# Designing a minibinder against a nematode microtubule regulator

A phenylalanine sits on a helical face of Regulator of microtubule dynamics protein 1 from Strongyloidea, among aliphatic side chains, several lysines and an aspartate. This face is the target site for a 64-residue minibinder. Nothing here was measured: every structure and outcome comes from a prediction model.

Target sequence, possibly one domain of the protein: METTIKQFAVVEIGGGNDIGSSESISDPAILKRSPSPTERLGWLYRAALTCYNEGCSEDIESNRLHWLRKARDYALEAHELEPTDVEVLSLLCSSTGKLAEDSSSLDKVKYGFEFQKYLDRAIALRADSYEFLHMRGRFQYQVLFQSN

Starting binder: SREEVARRALAYLRGRTPEQQRKVVSVVNQLLDEGYDPERLVSLVRMARENEAFMQVLLEAGEQ

Folding the sequences together gives this model.
């Protein structure tokens, strides 16, 4: 059932109908049913994660920024649906942090502000998270003190 | 207020040329217009005063 993000996304968009559903399995209305907020959140998170991983493995800067912007956009939409989901915030922080590292000029400043904002929210939810505290320290050292 | 934010930012730029000051204030004003938090903007300029690499990022962003 689960194999790729494209295949998974089609299944979720299809309204969650599955193997062994009723006679309406062929019903186009069932296949086009709007996803629940939980189903949409799951799709957005997986889409964001896939885009993030593509960006992290991309050697060409413009392509890398393209994937990272998509990751940030999907993660932000997921965060707006569920503001307290720490896994979503972690991905949003990672995406904006890497965008701040790789972007230049005004974009670097803007993504740096976004990163700090989302990280503050994450720390407010998990104040004892070594991961988030380490992200903050690394960002200040790597992004603000190293010019490209 | 916009004027107050600019005055607070300029306080951290006393050692810079008038042109450099204009570039940094231009960035601050642009980000204010886009809805960024004034206190974070003032803090950003304070950090740039103490970090030349970051100051260069701001100056580049303020060039036309």
């Amino acid at each position: 059932m689960e194999t790729t993000i494209k295949q998974f996304a089609v299944v979720e968009i299809g309204g969650g109908n599955d193997i062994g559903s009723s006679e309406s399995i062929s019903d186009p209305a069932i296949l086009k049913r709007s996803p629940s907020p939980t189903e949409r959140l799951g799709w957005l998170y997986r889409a964001a994660l896939t885009c993030y991983n593509e960006g992290c493995s991309e050697d060409i800067e413009s392509n890398r920024l393209h994937w990272l912007r998509k990751a940030r956009d999907y993660a932000l939409e997921a965060h707006e649906l569920e503001p307290t989901d720490v896994e979503v915030l972690s991905l949003l922080c990672s995406s904006t942090g890497k965008l701040a590292e790789d972007s230049s000029s005004l974009d670097k400043v803007k993504y740096g502000f976004e990163f700090q904002k989302y990280l503050d929210r994450a720390i407010a939810l998990r104040a004892d998270s070594y991961e988030f505290l380490h992200m903050r320290g690394r960002f200040q050292y790597q992004v603000l003190f190293q010019s490209n | 207020s916009r004027e107050e934010v600019a005055r607070r930012a300029l306080a951290y730029l006393r050692g810079r040329t008038p042109e450099q000051q204009r570039k940094v204030v231009s960035v601050v004003n642009q980000l204010l217009d886009e809805g960024y938090d004034p206190e974070r903007l003032v803090s950003l300029v304070r950090m740039a005063r103490e970090n030349e690499a970051f100051m260069q990022v701001l100056l580049e962003a303020g060039e036309q």

Residues numbered up to 64 belong to the binder, and all higher numbers to the target. At the start, Tyr36, Arg40, Leu41 and Leu44 gather around that phenylalanine, Phe113. Binder helix 2 meets Leu106 and Lys110, while helix 4 runs from Leu144 to Ser105. Each step mutates the current lead, the best design so far, and is compared with it.

## Around Phe113 and Val143

What does Leu44Met + Phe54Arg do? The modelled interface improves, and both mutations are carried forward. Met44, in helix 3, keeps the leucine's contact with Phe113, and Arg54, in helix 4, rests on Leu144 as the phenylalanine did. The partners are unchanged, so the contacts do not explain the gain.

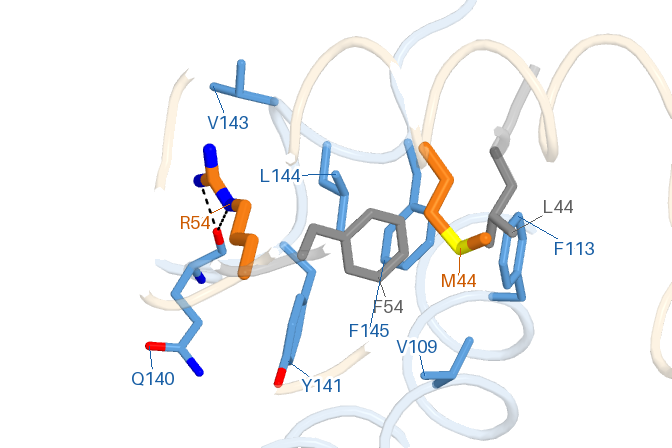
Phe54Arg and Leu44Met near Phe113 and Leu144, with old side chains gray, new ones orange and target residues blue. Dashes in these pictures mark polar contacts in a single prediction; the discussion ignores those that don't recur across predictions.

How does Ala11Glu + Ser43Gly + Met47Phe fare? It is superior by the score and becomes the current lead. In helix 3, Met47 only grazed Val143, whereas Phe47 lies against Gln146. Position 43 trades faint contacts with Gln146 and Asn148 for one with Phe145, and position 11, in helix 1, has no steady partner. The broad ring may help, but its share is not isolated.

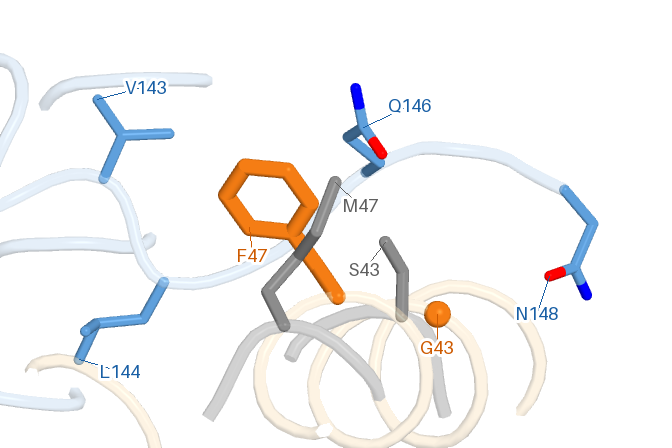
Met47Phe and Ser43Gly beside target residues Val143, Leu144, Gln146 and Asn148.

And Arg54Ile + Leu58Trp, both in helix 4? Predicted affinity falls sharply. In the current lead, Arg54 lies on Val143 and hydrogen bonds to its backbone, a bond the isoleucine side chain cannot make. Trp58 presses on Val109, which leucine only brushed. The binder shifts, bringing Ala53 to Val143 but parting Leu41 from Phe113 and Phe47 from Gln146.

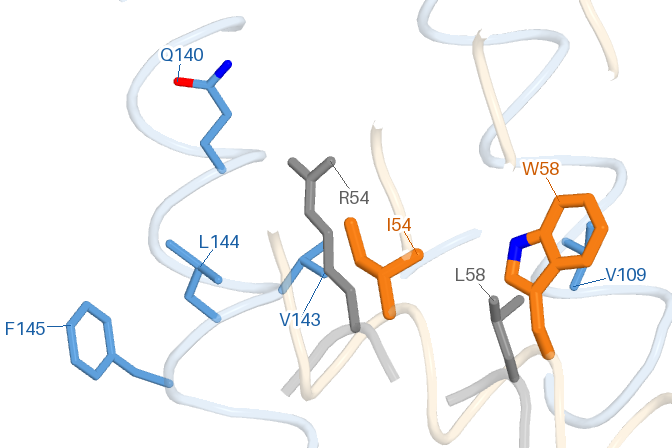
Arg54Ile and Leu58Trp with Val109, Val143 and Leu144 of the target.

What about Arg54Leu alone? It is predicted to be neutral, so Arg54 stays. The binder repositions, and Leu54 leaves Val143 for a largely nonpolar pocket formed by Gly112, Phe113, Gln116 and Phe139. The new packing may just offset the loss of the hydrogen bond and of the Tyr36 and Leu41 contacts with Phe113.

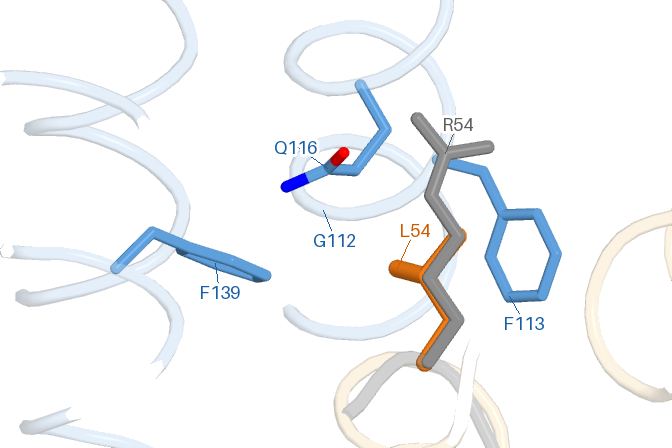
Arg54Leu among Gly112, Phe113, Gln116 and Phe139, with the old binder overlaid on the new pose.

## Helix 3 and the loop before it

What follows from Arg40Lys + Leu41Ile? The modelled interface deteriorates. Arg40 lay against Phe145 and Leu41 against Phe113, but their replacements only skim the target. Arg54 also loses Val143, and Leu31 loses Lys110. Both swaps preserve chemical character, which suggests that shape matters here.

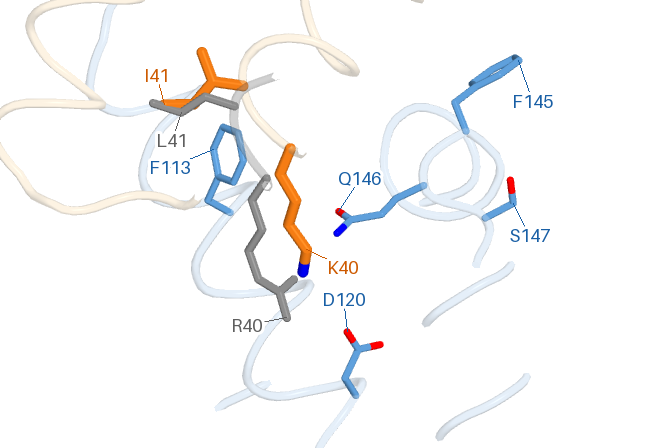
Arg40Lys and Leu41Ile near Phe113, Asp120 and Phe145 of the target.

How does Tyr36Val + Met44Ile compare? It is far inferior by the score, and the model cannot place the binder reliably. Tyr36, in the loop, and Met44 both contacted Phe113, with Met44 also reaching Phe145. Shorter, branched side chains may cover these rings poorly, though either mutation could be responsible.

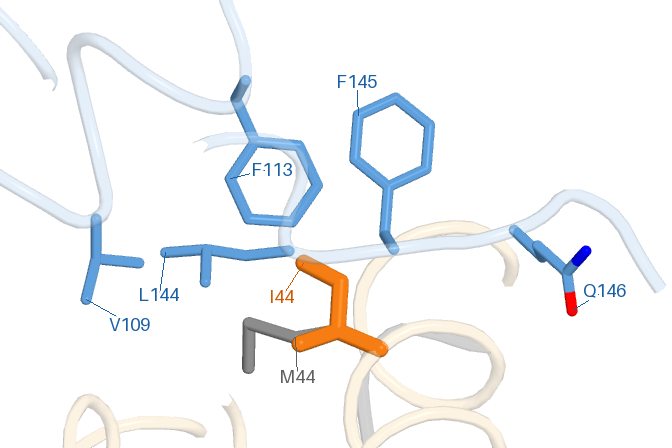
Met44Ile near Phe113 and Phe145, with the variant superimposed on the earlier design's pose.

What happens with Leu41Ala? It is predicted to destabilize the complex greatly, leaving no dependable binding arrangement. A methyl group probably cannot replace the leucine's packing on Phe113, and it may also support the binder's own fold less well.

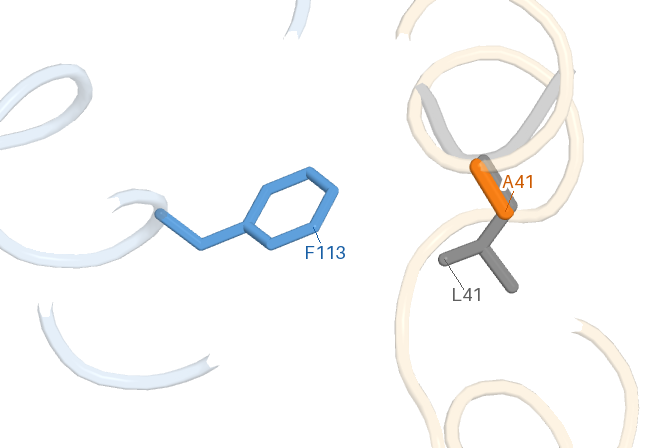
Leu41Ala beside the target's Phe113, with the variant placed on the earlier design's pose.

## Helix 4 and its neighbours

What is the effect of Arg54Met? Predicted affinity rises sharply, and this becomes the current lead. Met54 gives up Val143 and its hydrogen bond for the pocket of Gly112, Phe113, Gln116 and Phe139. As the binder shifts, Val27 gains Val109, Tyr36 moves from Phe113 to Lys110, and Arg40 nears the like-charged Lys117. Leu41 leaves Phe113, and Phe47 leaves Gln146. Leu54 produced the same contacts without the gain, so methionine's flexible, unbranched chain may simply fit better.

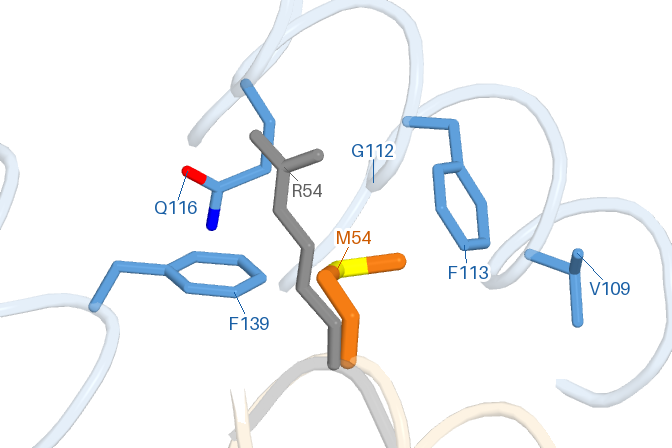
Arg54Met with Gly112, Phe113, Gln116 and Phe139, the old binder laid over the new pose.

Where does Ala48Ser + Ala61Phe lead? The pair is predicted to be strongly deleterious, and the binder's placement becomes uncertain. Ala48, in helix 3, lightly touched Phe113, and Ala61, in helix 4, sat against Ser105. A ring may be too bulky at 61, but the added hydroxyl at 48 could also contribute.

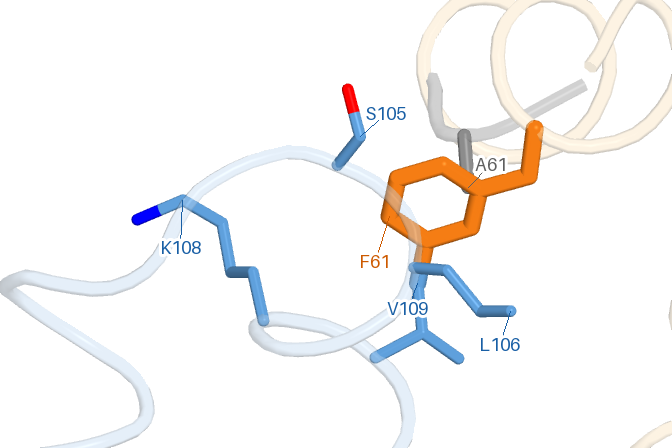
Ala61Phe near target residues Ser105, Leu106, Lys108 and Val109.

## Helices 2 and 3 along the target helix

How does the binder respond to Leu31Ala + Phe47His? The modelled interface deteriorates markedly. Leu31, in helix 2, spanned Leu106 and Lys110, while alanine reaches only Leu106. Phe47 now lies on Phe113 and Gln116, of which histidine keeps only Phe113. Tyr36 loses Lys110 and the Glu34 salt bridge to it breaks, suggesting that Leu31 helps seat this edge, although the two mutations are not separated.

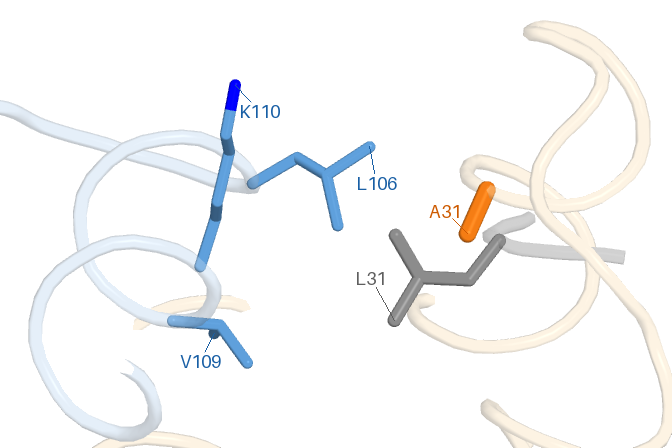
Leu31Ala facing Leu106, Val109 and Lys110 of the target.

What does Met44Arg bring? Predicted affinity falls steeply, and no trustworthy pose emerges. Methionine offered Phe113 an uncharged surface, while arginine probably forces a long, charged group into a tight space near Lys110.

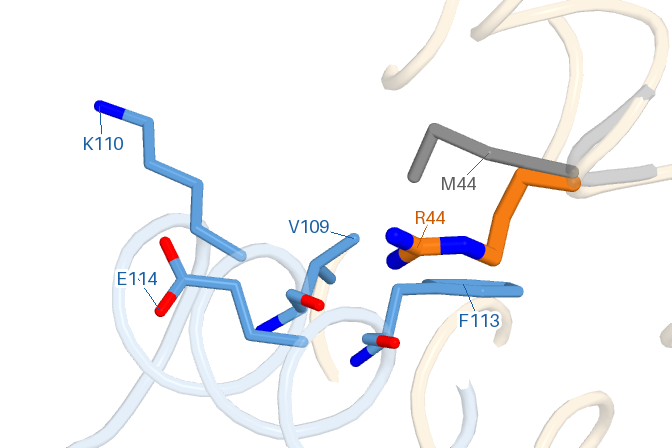
Met44Arg near Val109, Lys110 and Phe113, with the variant set on the earlier design's pose.

And Met44Phe? It too is far inferior by the score. The ring keeps Phe113 and adds Gln116 and Leu144, but the binder moves. Arg40 gains a salt bridge with Asp120, while Val27 loses Val109 and Phe47 loses Phe113. The extra bulk seems to push the binder into a poorer arrangement despite the new contacts.

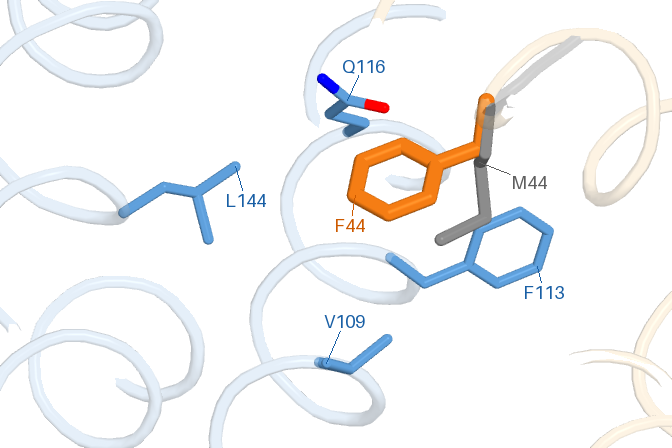
Met44Phe with Phe113, Gln116 and Leu144, the old binder overlaid on the new pose.

## Around Lys108, Val109 and Phe113

What comes of Met44Trp + Val57Trp? The pair is predicted to destabilize the complex severely, and the model settles on no convincing pose. Met44 rested on Phe113, and Val57, in helix 4, nestled among Lys108, Val109 and Val143. Either site may be too cramped for an indole ring.

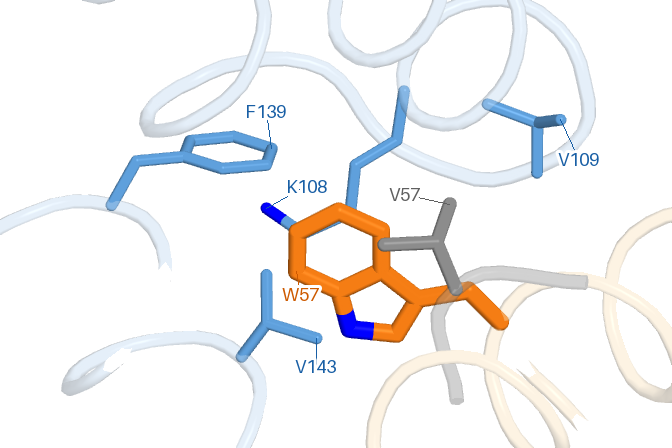
Val57Trp among target residues Lys108, Val109, Phe139 and Val143.

How about Glu34Asp + Val57Ile? Predicted affinity falls a long way. Asp34, in helix 2, keeps the salt bridge with Lys110, but the binder shifts and Ile57 retains only Lys108 of the valine's partners. Val27 loses Val109, and Gln30 loses Leu106. The shorter acid may pull the binder out of position to reach the lysine.

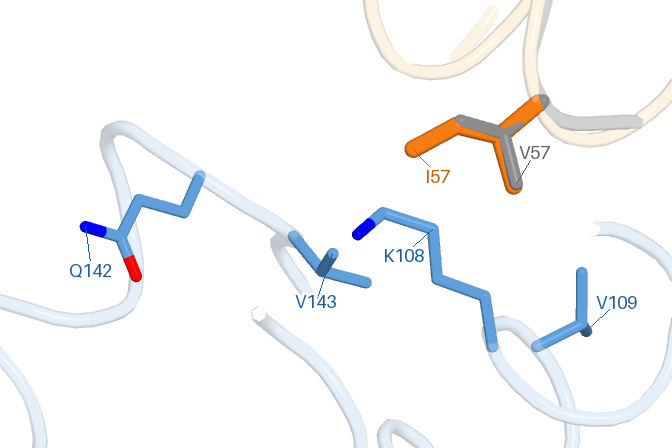
Val57Ile near Lys108, Val109 and Val143, with the old binder superimposed on the new pose.

What if the pair is Phe47Glu + Val57Ile? This is predicted to be beneficial, and both mutations enter the current lead. Ile57 keeps all of the valine's partners and adds Phe139, plausibly filling spare room with its extra carbon. Glu47 holds Phe113 but loses Gln116 and approaches the like-charged Asp120. Neither mutation is tested alone, but Ile57 can evidently be accommodated, which casts suspicion on Asp34 in the previous step.

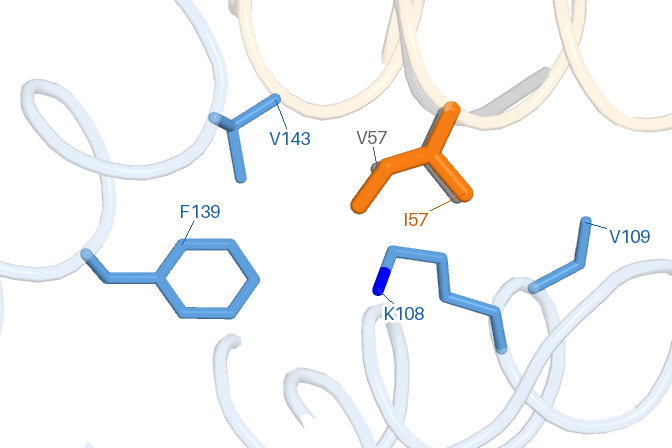
Val57Ile with Lys108, Val109, Phe139 and Val143 of the target.

How does Gln30Arg + Ala61Met turn out? It is predicted to be highly deleterious, with the binder's position left in doubt. Gln30, in helix 2, lay on Leu106, and Ala61 on Ser105. Arginine adds positive charge near a lysine-rich face, and methionine adds bulk. Both enlargements of position 61 fare badly, though each comes with a second mutation.

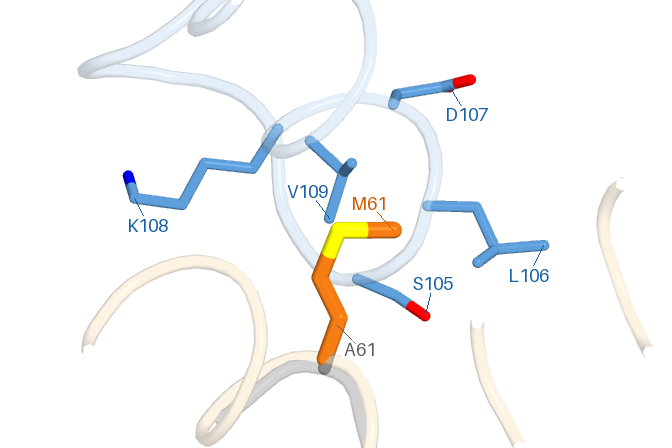
Ala61Met near Ser105, Leu106 and Lys108, with the variant laid on the earlier design's pose.

What does Met44Gly do? The predicted effect is neutral, and Met44 is retained. Glycine hardly reaches Phe113, Met54 loses Phe139 and Leu58 loses Phe113, but Asn51 gains a hydrogen bond to Gln116 that may compensate. Position 44 appears to tolerate empty space better than excess bulk.

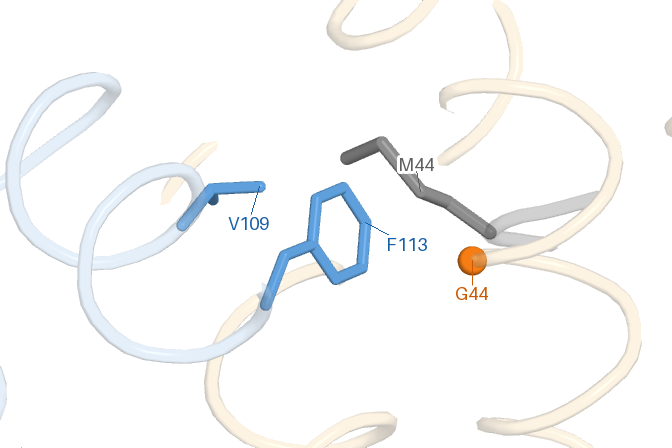
Met44Gly beside the target's Val109 and Phe113.

What about Ile57Phe? Predicted affinity falls heavily, and the model finds no reliable fit. Isoleucine sat among Lys108, Val109, Phe139 and Val143, a hollow probably too small for a rigid ring.

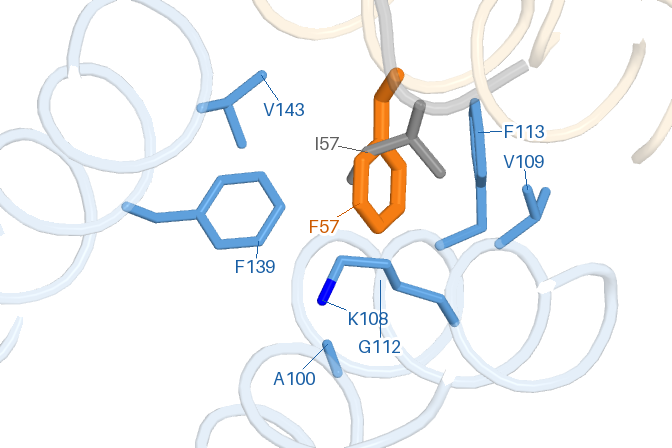
Ile57Phe surrounded by target residues including Lys108, Val109, Phe139 and Val143.

## What the target wants

The best design carries Ala11Glu + Ser43Gly + Leu44Met + Met47Glu + Phe54Met + Val57Ile. It is far superior to the start by the score, and its interface is predicted with confidence.

Final binder: SREEVARRALEYLRGRTPEQQRKVVSVVNQLLDEGYDPERLVGMVREARENEAMMQILLEAGEQ

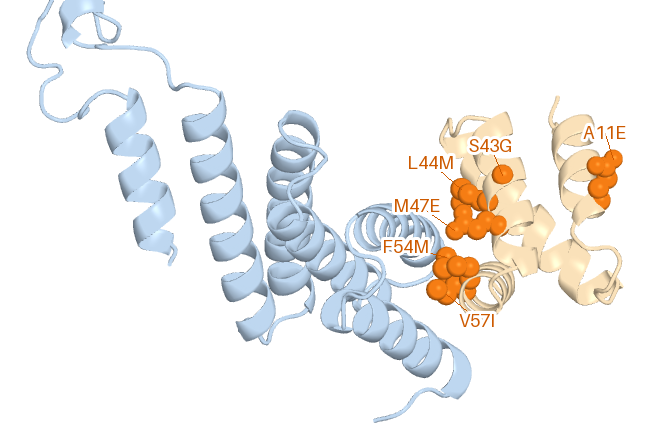
The whole final complex, with the target pale blue, the binder pale orange and side chains that differ from the start as orange spheres.

The predictions favor an interface carried by nonpolar side chains on helix 4. Position 54 does best with methionine, reaching past Phe113 to Gly112 and Phe139. Position 57 suits valine or isoleucine between Val109 and Val143, with Leu58 alongside on Val109 and Phe113 and a small alanine at 61 against Ser105.

At the other edge, the predictions support keeping Leu31 across Leu106 and Lys110, with Glu34 and Tyr36 meeting that lysine. In helix 3, position 44 accepts methionine or even glycine. Leu41 is worth keeping, although it is tested only before the binder shifts away from that contact.

Avoid aromatic rings at 44 and 57, arginine at 44 and, less certainly, larger residues at 58 and 61. Fit appears to matter more than ideal charge pairing, since the best design leaves Arg40 near Lys117 and Glu47 near Asp120.